Minibinder design review: bacterial holo-[acyl-carrier-protein] synthase

Target sequence: MKGIGIDIVEIGRIKKIYNLYPQKFRTRIFTQEELSYCDRKSNPFPHLAVRFAAKEAVAKALGSGIRGISWKEIEVKKGEKGEVNINLGENARRLAENLGINKIMLSLSHSREYAVAQAIALNGGDKD

Starting binder: MEITYKELAERVLKEVGLSEDVEVDEEQLENPPESFAKQKDKDGNEVVSFPFVFKDKKGNVYLVIGVYSPKLDKVKVKLFKKLKDPFELIQ

Modelled complex:
Amino acid sequence: MKGIGIDIVEIGRIKKIYNLYPQKFRTRIFTQEELSYCDRKSNPFPHLAVRFAAKEAVAKALGSGIRGISWKEIEVKKGEKGEVNINLGENARRLAENLGINKIMLSLSHSREYAVAQAIALNGGDKD
Amino acid sequence: MEITYKELAERVLKEVGLSEDVEVDEEQLENPPESFAKQKDKDGNEVVSFPFVFKDKKGNVYLVIGVYSPKLDKVKVKLFKKLKDPFELIQ
């Protein structure tokens, strides 16, 4: 285990910013795949909030070295079996490699008021 | 995993001594989380890491990180923090 990042965000604040700046907030923070997934939910805001918290948690798990990396470079991606993974863009991936990080695990949860994400950055053996 | 997220929450609350002081949050307890982090403990056993946010009846907000071992059927609390300001953790 190389690092842990944890972030919590109020869902109501995400909803407020989204309603005030729907295009700017959406396009600067989330990838199109993330938006497509969240927009299919009857209530998209918990899902948007956990993805926002996940990006922050991953940034923290990578240390303070993610400066200058766009939010979209940290993508929460659903696999074909519903598993959740982190997909890193080019700059974030290089940072992770330089730190010896080869895997990032996520825990995502929300309550009525809060979204929380935990990111665990792993430096594994070469075989895993 | 046979244990439900609600059961994990109840065990975590018991471990931190908050079982009777929290407000019920049906959204958190009854909706499966989108993801659990799977990892291995020091002995190589698979464990699952999970976060909770609890609010007590006085309005205090707590962040709790638990780790569940299916092999041992045990929950350990890895982090228990009373939040003074929820945004202190956004750094």

All structures and effects on binding below came from prediction, and none was measured.

1. F50H, in the binder's second strand, left predicted binding about level with the starting baseline. F50 had only grazed target S107 and Q118, whereas histidine hydrogen-bonded to S107. Binder E27 meanwhile lost its contacts with target H110 and S111, which may have offset that gain. The mutation was not kept.

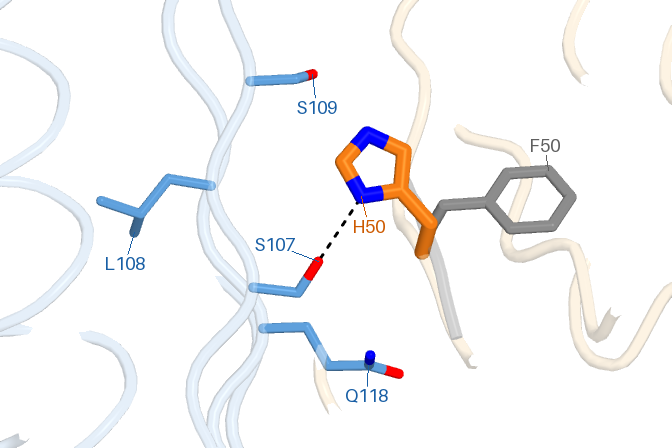
F50H near target S107, L108, S109 and Q118, with the old side chain gray, the new one orange and target residues blue. Throughout, dashed lines are the polar contacts of just the one model drawn; the discussion ignores those that don't recur across predictions.

2. Under S35G, the modelled interface became neither stronger nor weaker. This loop serine had touched target V84 and hydrogen-bonded to the backbones of L106 and L108. Glycine bonded through its backbone to target S107, while binder E34 took over the L108 bond. Binder A37 and S49 lost their bonds to S107, so the bonding was mostly rearranged, and the baseline stood.

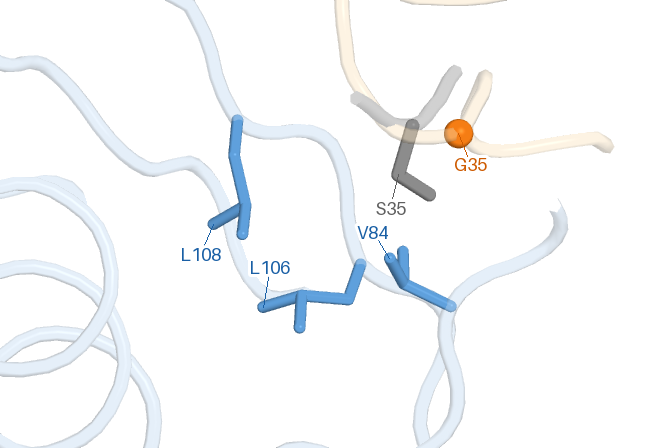
S35G with target V84, L106 and L108.

3. Relative to the baseline, L83F weakened the predicted association. Both side chains lay against target I8 from the fourth strand, so the ring gained no new partner. Farther off, binder S35 lost its backbone bond to target L108. The added bulk may have disturbed the fit, and leucine stayed.

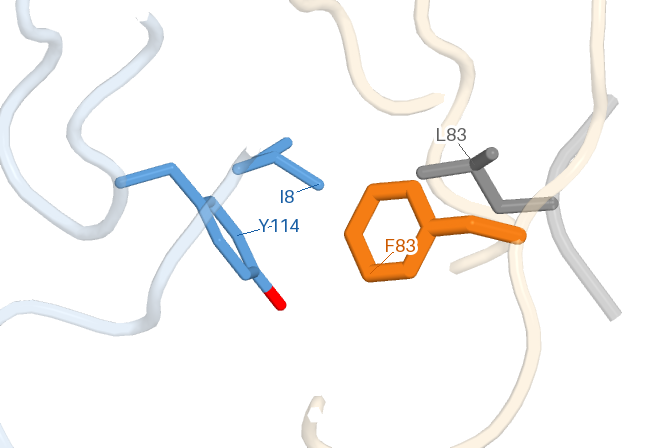
L83F with target I8 and Y114.

4. On this prediction, S35G, A37I and Q39L together made binding stronger. In the first strand, A37 had touched target M105 and bonded through its backbone to S107; isoleucine spread across M105, L106, S107, Q118 and I120. L39 only brushed target M105 and I120, where glutamine had rested against I120, and G35 again bonded to S107. Fuller coverage of this partly hydrophobic patch by I37 was a plausible cause, although no mutant isolated it. All three mutations entered the baseline.

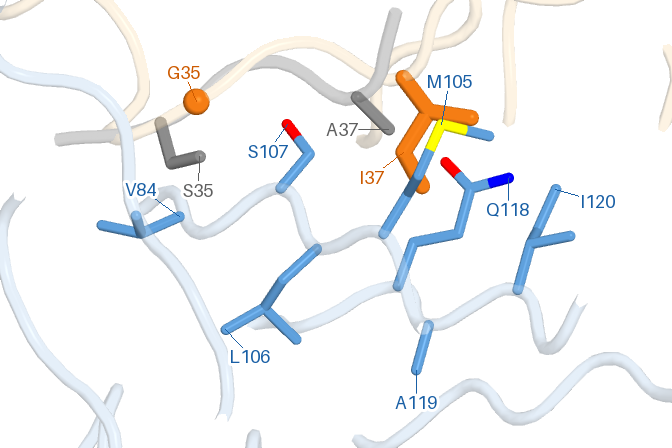
A37I and S35G with target V84, M105, L106, S107, Q118 and I120.

5. The mutant combining Q28I, E34V and G35S was predicted to bind far less tightly than the baseline. Q28, in the second helix, had lain against target H110 and S111, which isoleucine scarcely reached. V34 kept the backbone bond to target L108 but lost glutamate's salt bridges with R51 and K78 and its hydrogen bond to Y37. S35 retained the bond to target S107, and the binder shifted overall. The lost charge pairing probably contributed, but the three effects could not be separated, and none was kept.

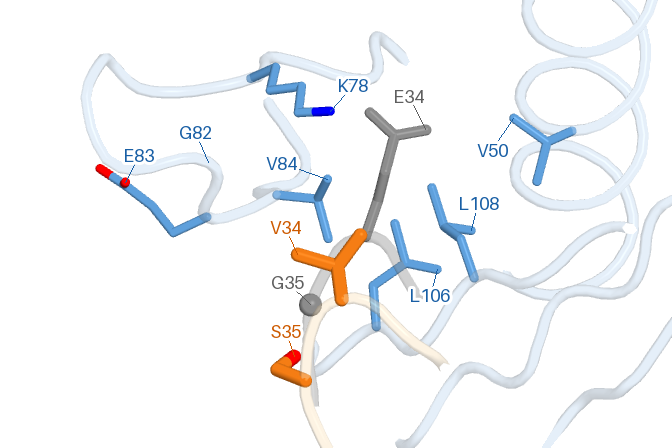
E34V and G35S with target V50, K78, V84, L106 and L108.

6. For K55I, predicted binding moved sharply downward. This second-strand lysine had formed a salt bridge with target E113, while isoleucine merely rested against E113 and Y114. A hydrocarbon side chain cannot balance a carboxylate, which likely explained the cost. Lysine was retained.

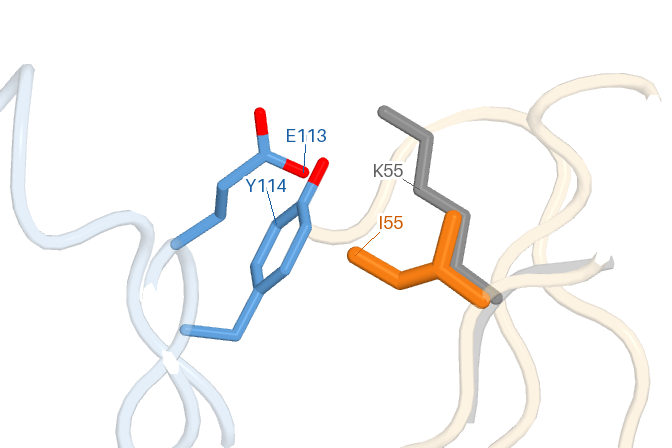
K55I with target E113 and Y114.

7. Under V64A, the predicted interface became stronger. Neither residue at this third-strand position made lasting contact with the target. The binder settled differently, and its Y5 lost a hydrogen bond to target S109, so the contacts did not explain the gain. A smaller side chain may have changed how the binder's own sheet sat. V64A joined the baseline.

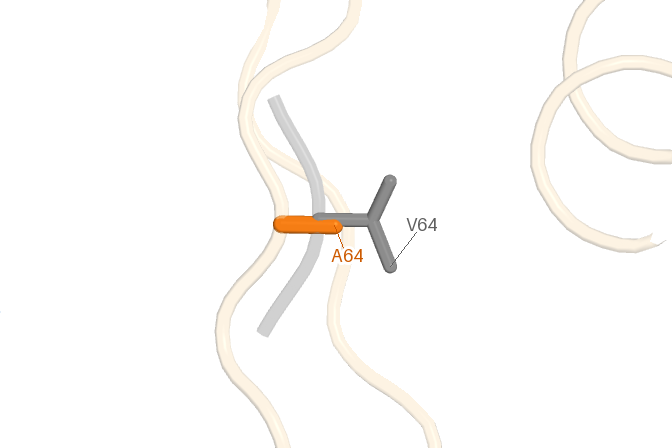
V64A, with no target residue near enough to draw.

8. Relative to the baseline, I37D greatly weakened the predicted association. Isoleucine had covered target M105, L106, S107, Q118 and I120, but the aspartate mutant could not be placed reliably on the target. Burying a short, charged group beside methionine and isoleucine would presumably be costly. The mutation was dropped.

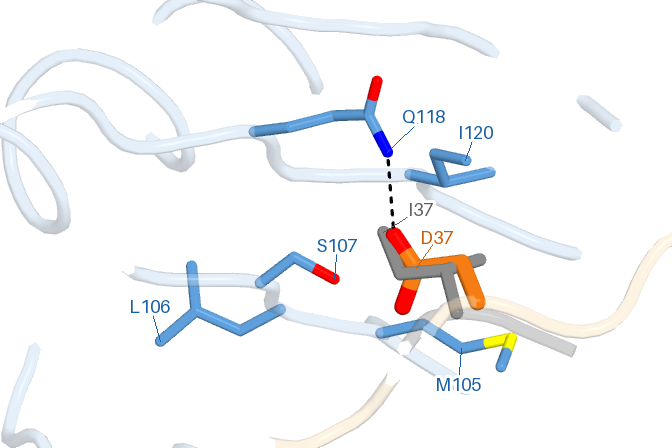
I37D with target M105, L106, S107, Q118 and I120.

9. On this prediction, I37H made binding much weaker. The binder's position again became uncertain, so no new contacts could be trusted. Histidine is larger than aspartate and usually neutral, which suggested that the patch around target M105 and I120 disfavored polar groups more broadly. I37 remained.

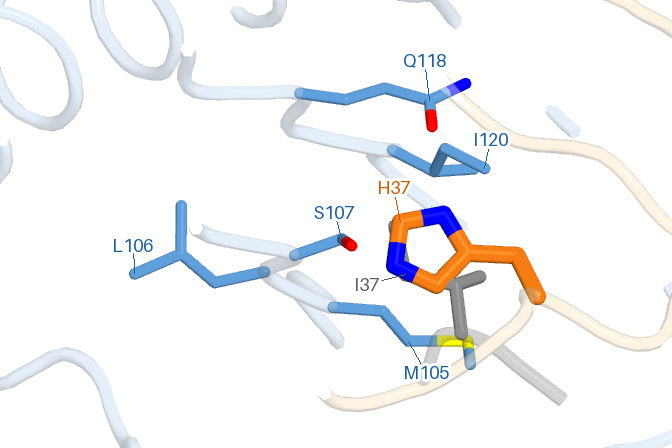
I37H with target M105, L106, S107, Q118 and I120.

10. The G35L mutant was expected to bind far less tightly than the baseline. Leucine preserved the backbone bond to target S107 but added no contact, and neighboring binder E34 lost its salt bridge with target R51 and its packing against L108. Since serine and glycine had performed alike in the starting design, the loop seemed to lack room for a large side chain. Glycine stayed.

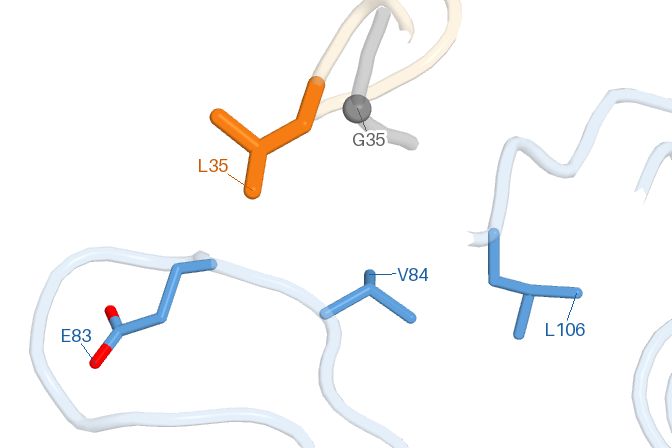
G35L with target E83, V84 and L106.

11. For E34I, predicted binding went down. Isoleucine kept the backbone bond to target L108 and touched V84, but gave up the salt bridges with R51 and K78. The new hydrophobic contact apparently could not replace an acid paired with two basic residues, in keeping with the earlier mutant containing E34V. Glutamate was retained.

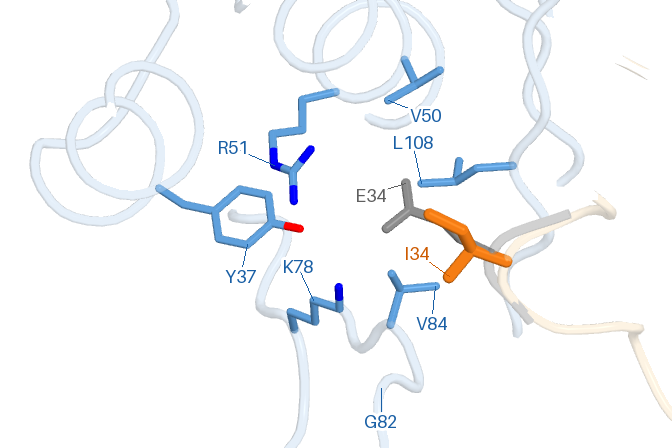
E34I with target Y37, R51, K78, V84 and L108.

12. Under P86G, the modelled interface became stronger. In the fifth strand, P86 had by now no persistent target contact, and glycine made none either. Adjacent binder F87, however, gained contacts with target I6 and D7, and binder Q28 formed a hydrogen bond to target S109. Removing proline's backbone constraint may have let F87 settle against the target. P86G was carried into the baseline.

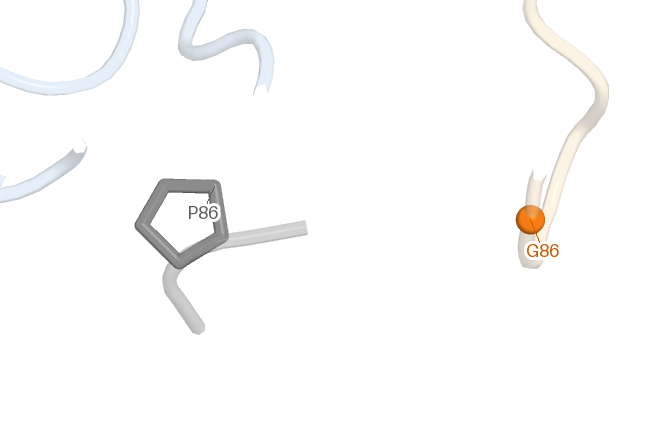
P86G, with the old binder overlaid on the new pose and no target residue near enough to draw.

13. Relative to the baseline, V61S weakened the predicted association. Both residues touched target Y114 from the third strand, but with serine, binder V53 lost its contact with Y114, and binder F50 and P51 lost theirs with target Q118. Valine suits both a strand and an aromatic neighbor, and probably supported this hydrophobic cluster better. It was kept.

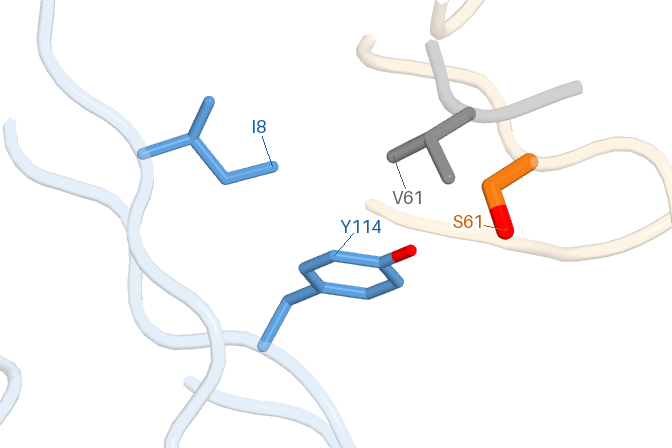
V61S with target I8 and Y114.

14. On this prediction, S69N made binding essentially no different. Neither side chain at this third-strand position engaged the target steadily, and no contacts changed elsewhere, as might be expected for a polar exchange outside the interface. The baseline was unchanged.

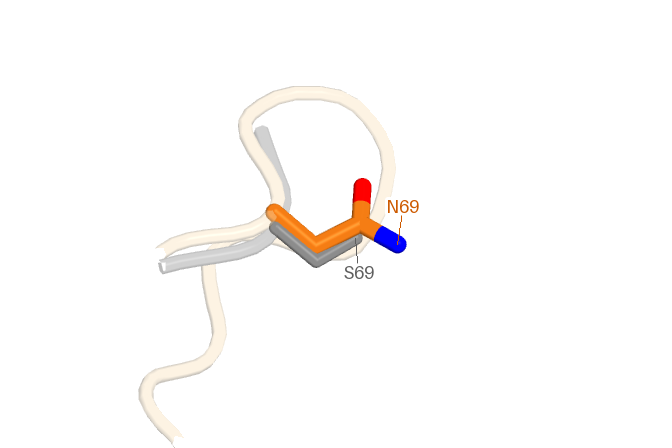
S69N, with no target residue near enough to draw.

15. The I65L mutant was predicted to bind about as tightly as the baseline. Both isomers sat against target I6 and Q118 from the third strand, suggesting that the site accepted either branching pattern in a nonpolar side chain of this size. Isoleucine stayed.

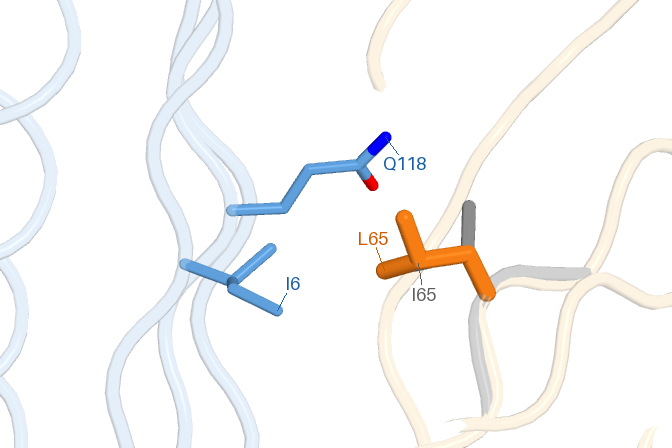
I65L with target I6 and Q118.

16. For E27Q, predicted binding held about steady. In the second helix, glutamate had hydrogen-bonded to target H110 and leaned against R112. Glutamine kept the R112 contact and moved its hydrogen bond there, so the negative charge appeared dispensable. The mutation was not adopted.

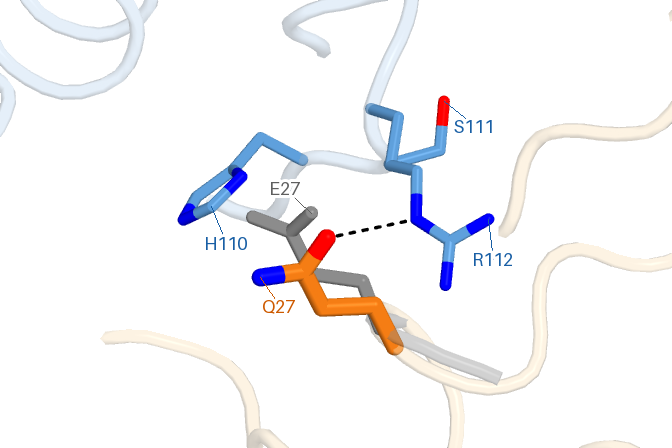
E27Q with target H110, S111 and R112.

The best design was the baseline from mutant 12, carrying S35G, A37I, Q39L, V64A and P86G. It was predicted to bind far better than the starting binder, with a confidently modelled interface.

Final binder: MEITYKELAERVLKEVGLSEDVEVDEEQLENPPEGFIKLKDKDGNEVVSFPFVFKDKKGNVYLAIGVYSPKLDKVKVKLFKKLKDGFELIQ

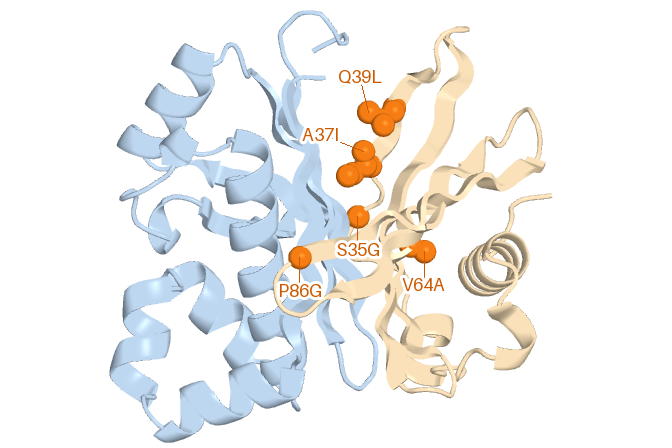
The whole final complex, with the target pale blue, the binder pale orange and side chains that differ from the start as orange spheres.

Overall, the predictions favored a binder that laid nonpolar side chains across the target's strands. Binder I37 covered the patch around target M105 and I120, while V53, V61, L63, I65 and F87 covered the surface formed by target I6, I8, Y114 and V116. Complementary charges flanked these contacts: an acid at binder position 34 for target R51 and K78, and a base at 55 for target E113. A small residue at 35 suited the loop that bonded to target S107 and L108. Binder D25, E27 and Q28 supplied polar contacts to target S109 through R112, with glutamine also acceptable at 27. Alanine at 64 and glycine at 86 were favored without touching the target.

The predictions argued against polar residues at binder positions 37 and 61, bulk at 35, an aromatic ring at 83, and hydrophobic replacements for the charges at 34 and 55.